# Mutating a minibinder against an RluA family pseudouridine synthase

The target was an RluA family pseudouridine synthase from Candidatus Saccharibacteria.

Target sequence: MIGARTPEAFELLKKQFSQHLAKKTYIAIVDGTPSLSTAKIDVPIGRNPAAPSTFRPDPKGKPAQTVYQTLASNGILSAIKLCPQTGRTHQLRVHMKHLGVPIHGDRVYSKAADRLYLHAYKLEITTQPGKRQTFTAPLPSEFTDLFPELNNESNL

Starting binder: MKKKMSNAQFVIFEMLYDEFVDETGEEIDPEKILDYLYDKYEVINKEMVKNGLKFGKIEDQEEFMKTVSDPEKYAKIKEIVFAIIEEYLEEEAQ

The predicted pose of the binder on its target:
Amino acid sequence: MIGARTPEAFELLKKQFSQHLAKKTYIAIVDGTPSLSTAKIDVPIGRNPAAPSTFRPDPKGKPAQTVYQTLASNGILSAIKLCPQTGRTHQLRVHMKHLGVPIHGDRVYSKAADRLYLHAYKLEITTQPGKRQTFTAPLPSEFTDLFPELNNESNL
Amino acid sequence: MKKKMSNAQFVIFEMLYDEFVDETGEEIDPEKILDYLYDKYEVINKEMVKNGLKFGKIEDQEEFMKTVSDPEKYAKIKEIVFAIIEEYLEEEAQ
Repeated sequence: MIGARTPEAFELLKKQFSQHLAKKTYIAIVDGTPSLSTAKIDVPIGRNPAAPSTFRPDPKGKPAQTVYQTLASNGILSAIKLCPQTGRTHQLRVHMKHLGVPIHGDRVYSKAADRLYLHAYKLEITTQPGKRQTFTAPLPSEFTDLFPELNNESNL
Repeated sequence: MKKKMSNAQFVIFEMLYDEFVDETGEEIDPEKILDYLYDKYEVINKEMVKNGLKFGKIEDQEEFMKTVSDPEKYAKIKEIVFAIIEEYLEEEAQ
């Protein structure tokens, strides 16, 4: 018997991603401290015509929304919880630069470092009818080394 | 003898695909790349075994998530999945 190429459960999961029904949480470290500790960034994004591999805020661009919460700050860097409500290319990187607190190590929108300090931390999705599950990927040590507060998973 | 990707594996690979797009800005059709990763499941598993990673039987999502919970093992899973996404991009460029 030839097994199904894509079972119905797999197709349902794929559809939730394309319809933006999965709830995604990122943890980032940014340069500086946002002026508001929590806010919603509602700024459309479009391709930068002067540098076509990059993106920028653009009133004629695609709608883009990010909710953020400052988790910790040391006066130079801040740890930020990022919850994108849309999925535009480079959305989190562009939105944080727009606030004046670019993601630490962003070689395109800021200054390169040992890595881009943006981590896909948590994803909540319906895995079968009536069952919502949360999947968590561990923070790399370079995040928790900078902000030991991040070891307390109840805040994330 | 094909094995199915578990829900946990699929979700983790989606999270890694998101990081790839965030880091590179590549414009990849999410349904096409997820189909590609699904079709490459056995290749990904073989590369994980070569790197000393186990994620149990396909039905044992708990074992896979225990492996994922180790940051160093997760970083290796990330390297493997990123390499497969880069192969997809090379094939699409041809």

All structures and binding outcomes here were computed predictions, not experimental measurements.

## Helix 1 and the following loop

The first step was Phe10Trp, in the binder's helix 1, where the phenylalanine rested against the target's helical Phe10, Leu13 and Phe17. Versus the starting design, our baseline, it was predicted to bind far worse. No reliable pose emerged, though the indole may simply have been too large for this hydrophobic patch.

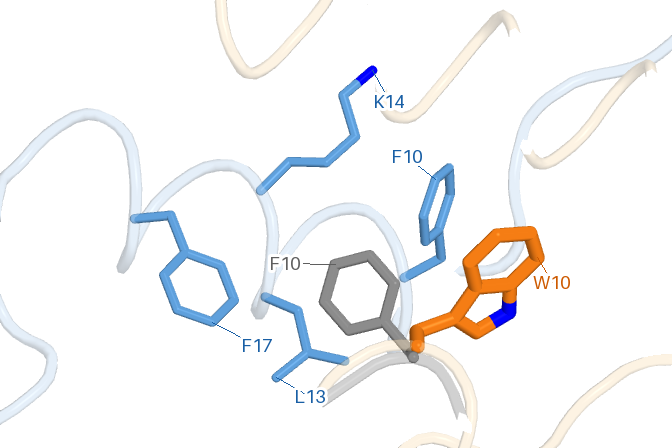
Phe10Trp beside target Phe10, Leu13, Lys14 and Phe17, with the old side chain gray, the new one orange and target residues blue. In every panel, a dashed line is a polar contact in that particular model; only those that persist from model to model count as bonds in the text.

Step 2 paired Asp22Tyr with Glu23Asn, farther along the helix. Asp22 lay against target Leu118 and made a backbone hydrogen bond to Arg93, while Glu23 only grazed Arg93 and Leu116. The pair was strongly unfavorable for predicted binding. Tyr22 kept the hydrogen bond and packed against target Tyr26, Leu92 and Leu118, Asn23 made only glancing contact, and binder Ala8 left target Phe135. Removing acids near an arginine may have hurt, but the mutations could not be judged separately.

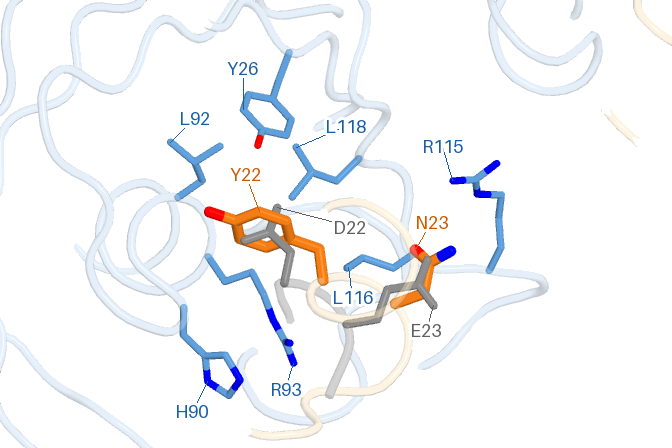
Asp22Tyr and Glu23Asn near target Tyr26, Leu92, Arg93, Leu116 and Leu118.

Step 3 replaced the same acids near target Arg93 with Asp22Lys and Glu23Asp. These were expected to weaken the complex greatly. The binder could not be placed with confidence. Repulsion between lysine and arginine was plausible, although Asp23 could also have contributed.

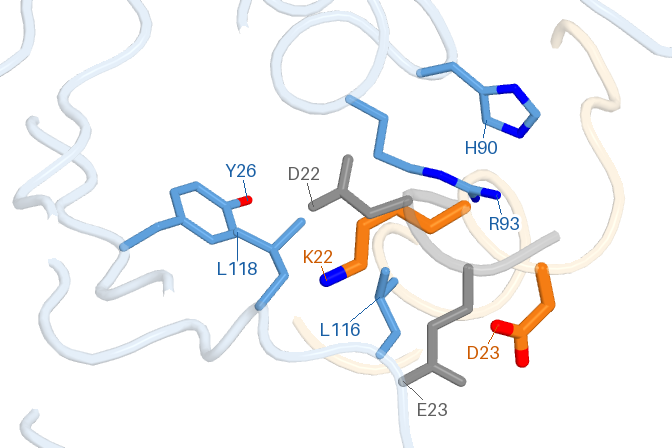
Asp22Lys and Glu23Asp near target Tyr26, His90, Arg93, Leu116 and Leu118.

Step 4 tried Asp22Gln alone, exchanging the acid beside target Arg93 and Leu118 for a longer, neutral amide. When it was modeled, the complex was severely destabilized. There was no dependable pose to inspect, but this particular baseline may have relied on the charge to settle into place.

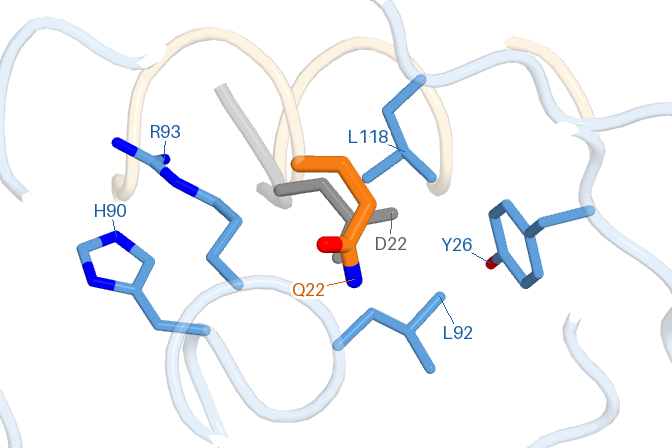
Asp22Gln near target Tyr26, His90, Leu92, Arg93 and Leu118.

Step 5 combined Glu23Asp, at the fringe of target Arg93 and Leu116, with Gly25His, where the binder's loop brushed target Thr89 and His90. The change badly hurt predicted binding. Again the pose was uncertain. Histidine might have crowded the loop, but the shortened acid was also a suspect.

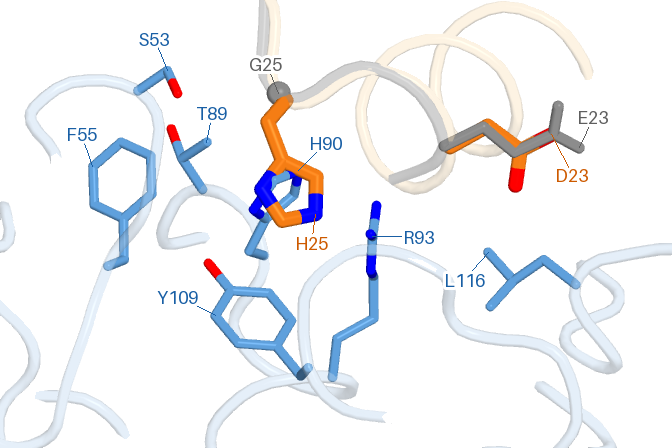
Gly25His and Glu23Asp, laid onto the earlier design's pose, near target Phe55, Thr89, His90, Arg93 and Leu116.

## Helix 3 and the acidic contacts

Step 6 was Thr67Val, at a helix 3 position with no persistent target contact. It was predicted to bind better than the starting design and became the baseline. Valine stayed off the target too, but binder Asp22 gained a salt bridge to target Arg93. Exchanging a hydroxyl for a methyl perhaps improved the binder's own packing, so any benefit was probably indirect.

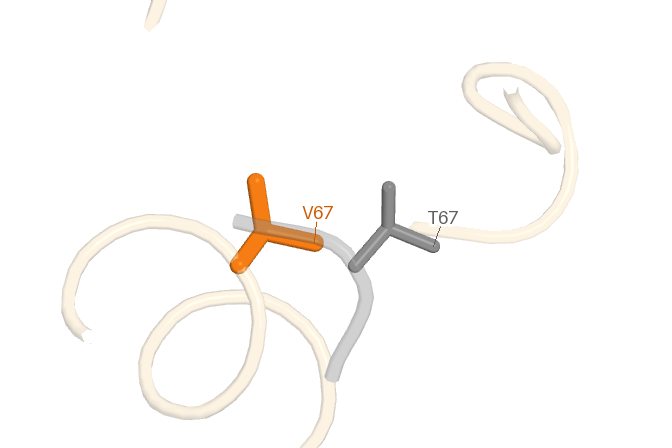
Thr67Val, with the old binder laid onto the new pose and no target residue close enough to draw.

Step 7 made Glu14Pro and Glu27Phe together. In helix 1, Glu14 packed against target Phe17 and formed a salt bridge with Lys24. In the loop, Glu27 lay on target Arg47 and Phe55 and paired with the charges of Arg47 and Lys62. The combination was highly unfavorable for computed binding. It gave no credible pose. Proline could have disrupted the helix, and phenylalanine could not supply the loop's salt bridges, so either might have been responsible.

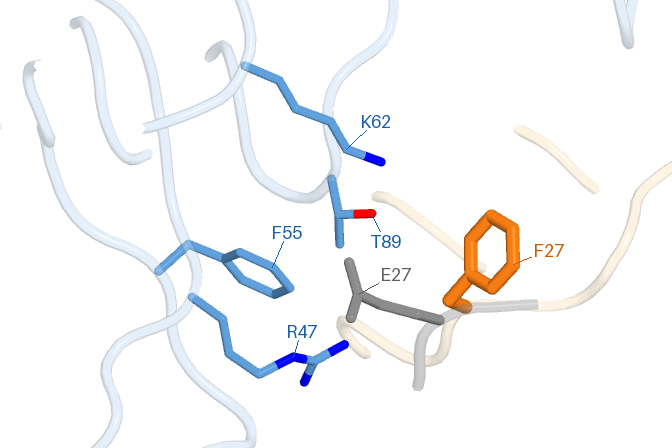
Glu27Phe near target Arg47, Phe55, Lys62 and Thr89.

Step 8, Phe64Val, altered a helix 3 ring that sat against Phe135 on a target strand. The mutation was expected to weaken the complex considerably. Valine still reached Phe135, but the binder lost Ala8 packing on that residue, Met65 packing on Pro138 and the Asp22 salt bridge to Arg93. A smaller side chain probably supported the surrounding interface less well.

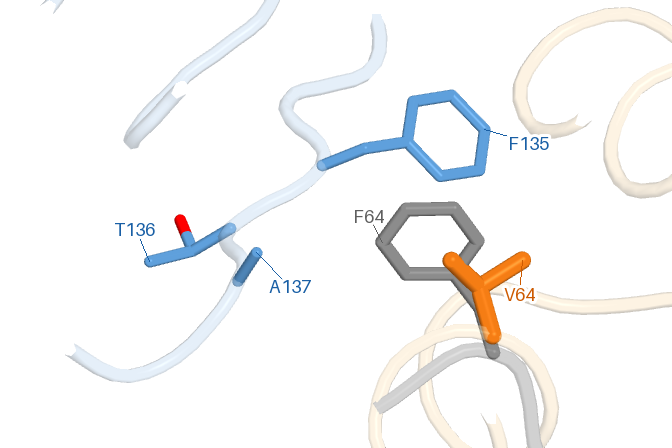
Phe64Val beside target Phe135, Thr136 and Ala137.

Step 9 replaced the same ring against target Phe135 with Phe64Leu. The modeled complex was again heavily destabilized. Leucine kept the contact, but binder Ala8 lost its own. New polar links, from binder Asn7, Glu59 and Gln61 to target Ala4, Arg5 and Thr136 respectively, did not compensate. Taken with valine, this suggested that the position needed the size or flat face of phenylalanine.

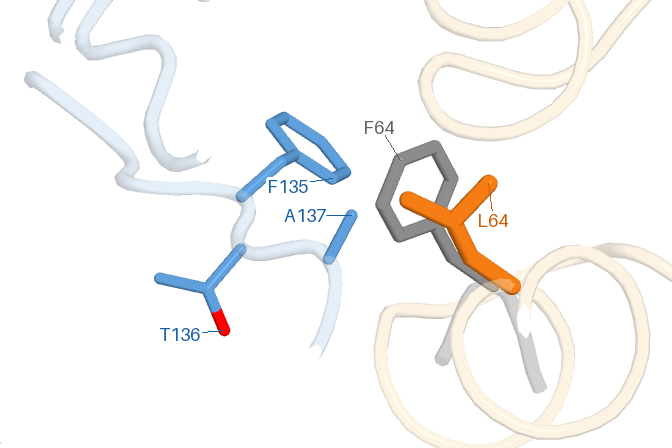
Phe64Leu beside target Phe135, Thr136 and Ala137.

## The face of helix 1 and its margins

Step 10 was Glu14Val, at the binder residue that touched target Phe17 and made a salt bridge to Lys24. The change helped predicted binding and was carried into the baseline. Valine kept the Phe17 contact without the salt bridge. Binder Phe64 gained packing on target Thr136 and Ala137, and Asp60 on Phe135, while Ala8 left Phe135 and Gln61 lost its hydrogen bond to the Thr136 backbone. A nonpolar side chain apparently suited the Phe17 ring better than an acid.

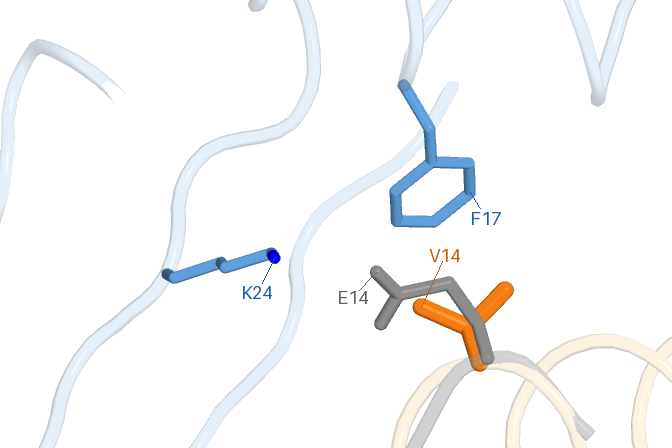
Glu14Val beside target Phe17 and Lys24.

Step 11, Val21Ile, enlarged a helix 1 residue resting on target Thr89. Versus the baseline, it was predicted to bind about equally well and was not kept. Isoleucine made the same contact, its extra carbon apparently finding nothing useful.

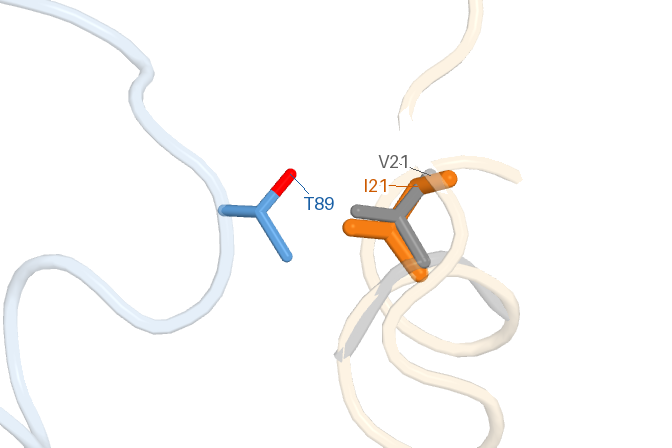
Val21Ile beside target Thr89.

Step 12 was Gly25Asp, where the binder's loop skimmed target Arg47, Ser53, Phe55, Thr89 and His90. It was unfavorable for predicted binding. Aspartate packed against and hydrogen-bonded to His90 and formed a salt bridge with Arg107. Elsewhere, binder Asn7 and Ala8 gained contact with target Phe135, and Phe10 with Lys14, but packing was lost between Asn7 and Gly3, Asp22 and Arg93, and Asp60 and Phe135. Accommodating a side chain here may have strained the loop or shifted the binder.

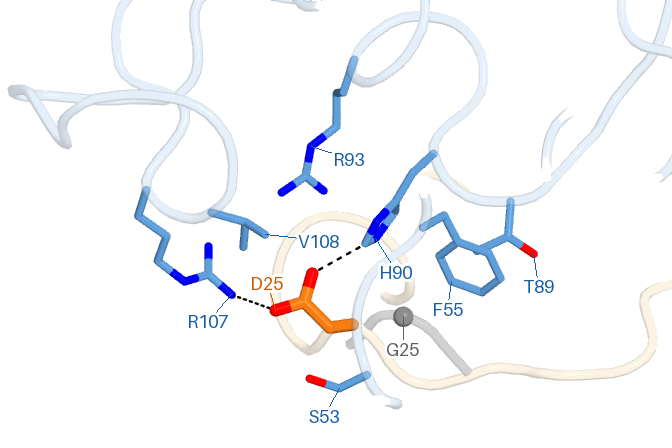
Gly25Asp near target Ser53, Phe55, Thr89, His90, Arg93 and Arg107.

Step 13, Val14Leu, lengthened the binder side chain against target Phe17. It was expected to leave the complex essentially unchanged, and valine stayed. Leucine also packed on Phe17, suggesting that nonpolar character mattered more here than exact shape.

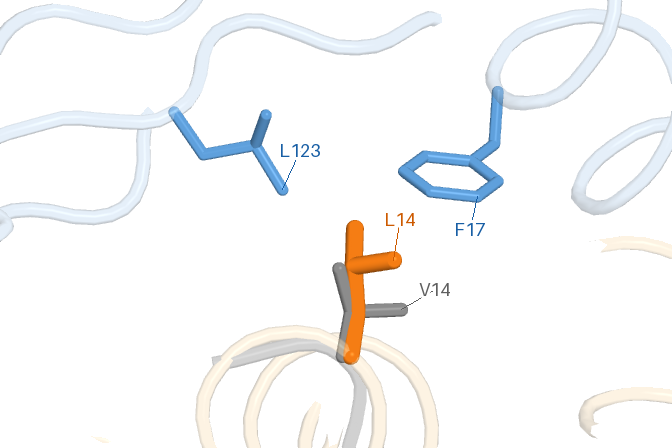
Val14Leu beside target Phe17 and Leu123.

## Helix 2 and the amino terminus

Step 14 joined Ala8Arg in helix 1 with Asp35Glu in helix 2. Ala8 by then only grazed target Phe135. Asp35 packed against target Lys14 and formed a salt bridge with it, close to the like charge of Glu11. When the pair was modeled, the complex was greatly destabilized. Arg8 lay on Phe135 and Glu35 retained the salt bridge, but neither binder residue 35 nor Leu34 packed on Lys14 any longer. Binder Asn7 also left target Gly3, and Asp60 left Phe135. Either longer side chain could have pushed the surfaces apart.

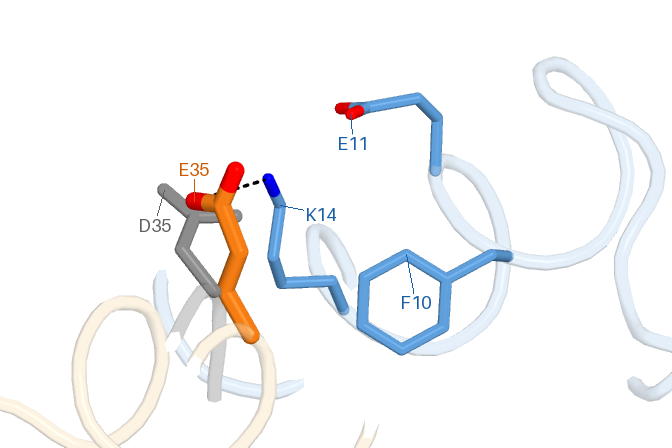
Asp35Glu near target Phe10, Glu11 and Lys14.

Step 15 was Lys2Met, in the binder's amino-terminal tail, which made no lasting target contact at this position. The change was neutral for predicted binding and was set aside. Methionine found no partner either, which probably explained the indifference.

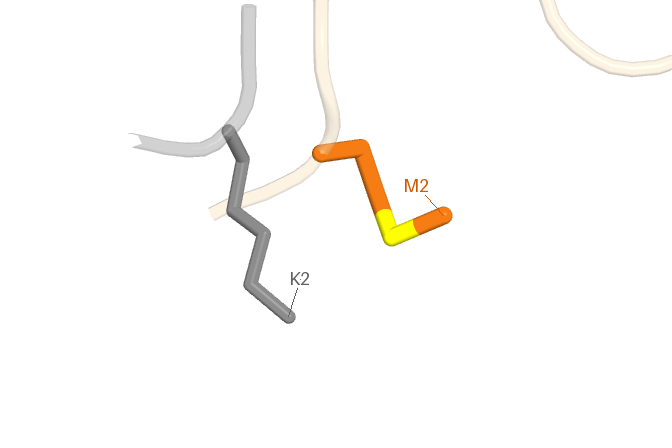
Lys2Met, with no target residue close enough to draw.

## Both ends of helix 1 and the end of helix 3

Step 16 combined Asn7Val in helix 1 with Ser69Ala in helix 3. Asn7 hydrogen-bonded to the backbone of target Ile2 and Ala4 and packed against Gly3 and Thr127, while Ser69 just brushed Pro138. The pair was predicted to bind better than the baseline, and both mutations were kept. Val7 gave up the hydrogen bonds but added Phe135 to its packing, and Ala69 settled on Pro138. Binder Phe10 gained target Lys14, while Asp60 left Phe135 and Phe64 left Ala137. Both sites plausibly preferred a nonpolar residue, though neither mutation was tested alone.

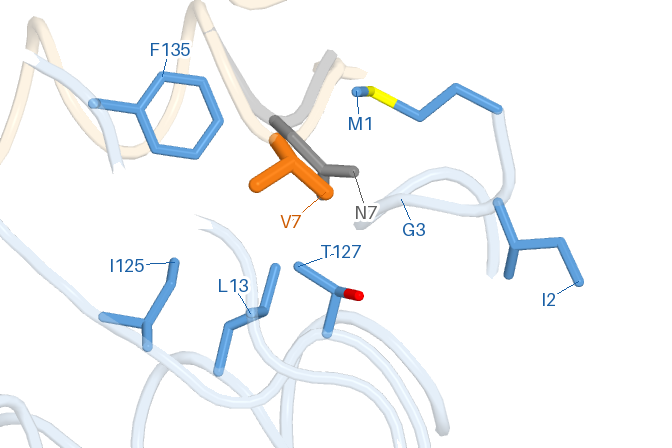
Asn7Val near target Ile2, Gly3, Leu13, Ile125, Thr127 and Phe135.

Step 17 paired Asp22Gln with Val49Glu. Asp22 now made backbone hydrogen bonds to target His90 and Arg93 as well as its salt bridge, whereas Val49, in helix 2, had no regular target contact. The pair was neutral for computed binding and was not adopted. Gln22 kept the backbone bonds and replaced the salt bridge with a hydrogen bond to Arg93, and Glu49 stayed off the target. Binder Asp18 and Val21 gained hydrogen bonds to target Tyr26 and His90 respectively, while Phe10 lost Lys14. Unlike in step 4, glutamine was tolerated, perhaps because the interface had more support elsewhere, although Glu49 might have contributed.

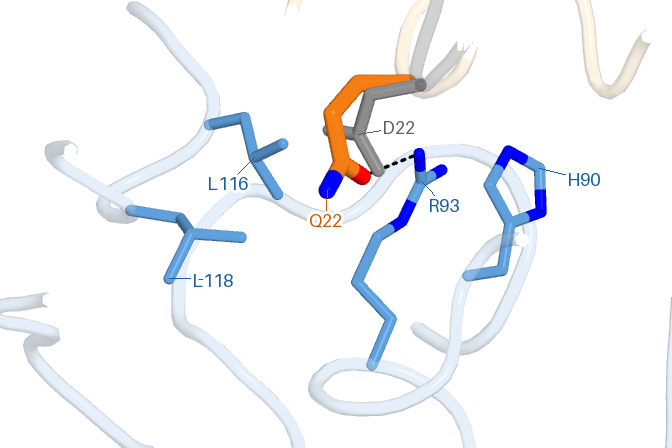
Asp22Gln near target His90, Arg93, Leu116 and Leu118.

Step 18, Phe10Gln, replaced the binder ring lying against target Phe10, Leu13, Lys14 and Phe17. It was expected to weaken the complex and was not kept. Glutamine reached only Phe10 and Leu13. Binder Gln61 also lost a hydrogen bond to target Gln133, and Phe64 lost contact with Thr136. With tryptophan also disfavored, the patch seemed to need a hydrophobic side chain of about phenylalanine's size.

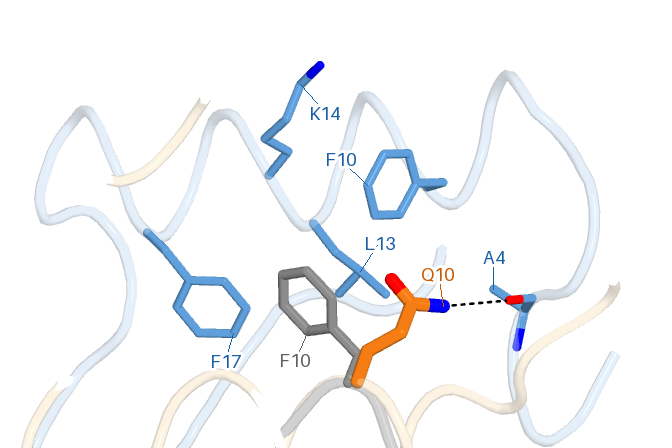
Phe10Gln near target Ala4, Phe10, Leu13, Lys14 and Phe17.

## What the target wanted

The best design carried Asn7Val, Glu14Val, Thr67Val and Ser69Ala. It was predicted to bind far better than the start, with a confidently modeled interface.

Final binder: MKKKMSVAQFVIFVMLYDEFVDETGEEIDPEKILDYLYDKYEVINKEMVKNGLKFGKIEDQEEFMKVVADPEKYAKIKEIVFAIIEEYLEEEAQ

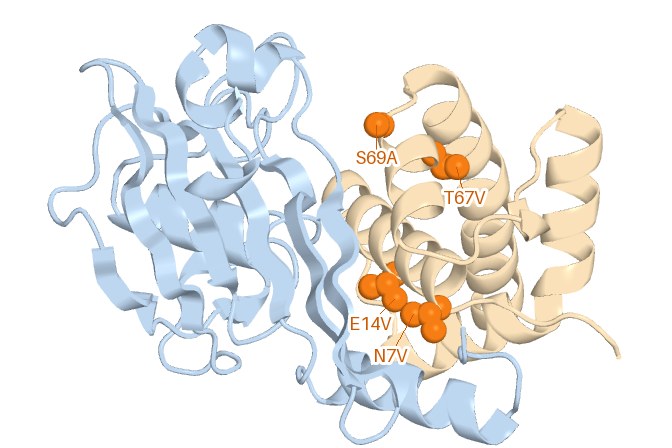
The final complex, with the target pale blue, the binder pale orange and side chains that differ from the start as orange spheres.

The predictions favored a nonpolar face on binder helix 1: phenylalanine at 10 against the target's Phe10, Leu13 and Phe17, valine or leucine at 14 against Phe17, and valines at 7 and 11 against Phe135. On helix 3 they favored phenylalanine at 64, also against Phe135, and valine at 67, away from the target. Binder Met65, Val68 and Ala69 covered target Ala137 and Pro138.

Around this core, binder acids met target bases in the model: Asp18 with Lys24, Asp22 with Arg93, Glu27 with Arg47, Asp35 with Lys14 and Glu59 with Arg5. Most were never tested individually. Aspartate was the safest choice at 22, although its charge was not always required.

The predictions argued against tryptophan or glutamine at binder position 10, smaller aliphatic residues at 64 and replacing Gly25 with the residues tried. Proline at 14 and arginine at 8 were suspect, but appeared only alongside other mutations. Overall, well-fitted nonpolar packing was favored over additional polar contacts.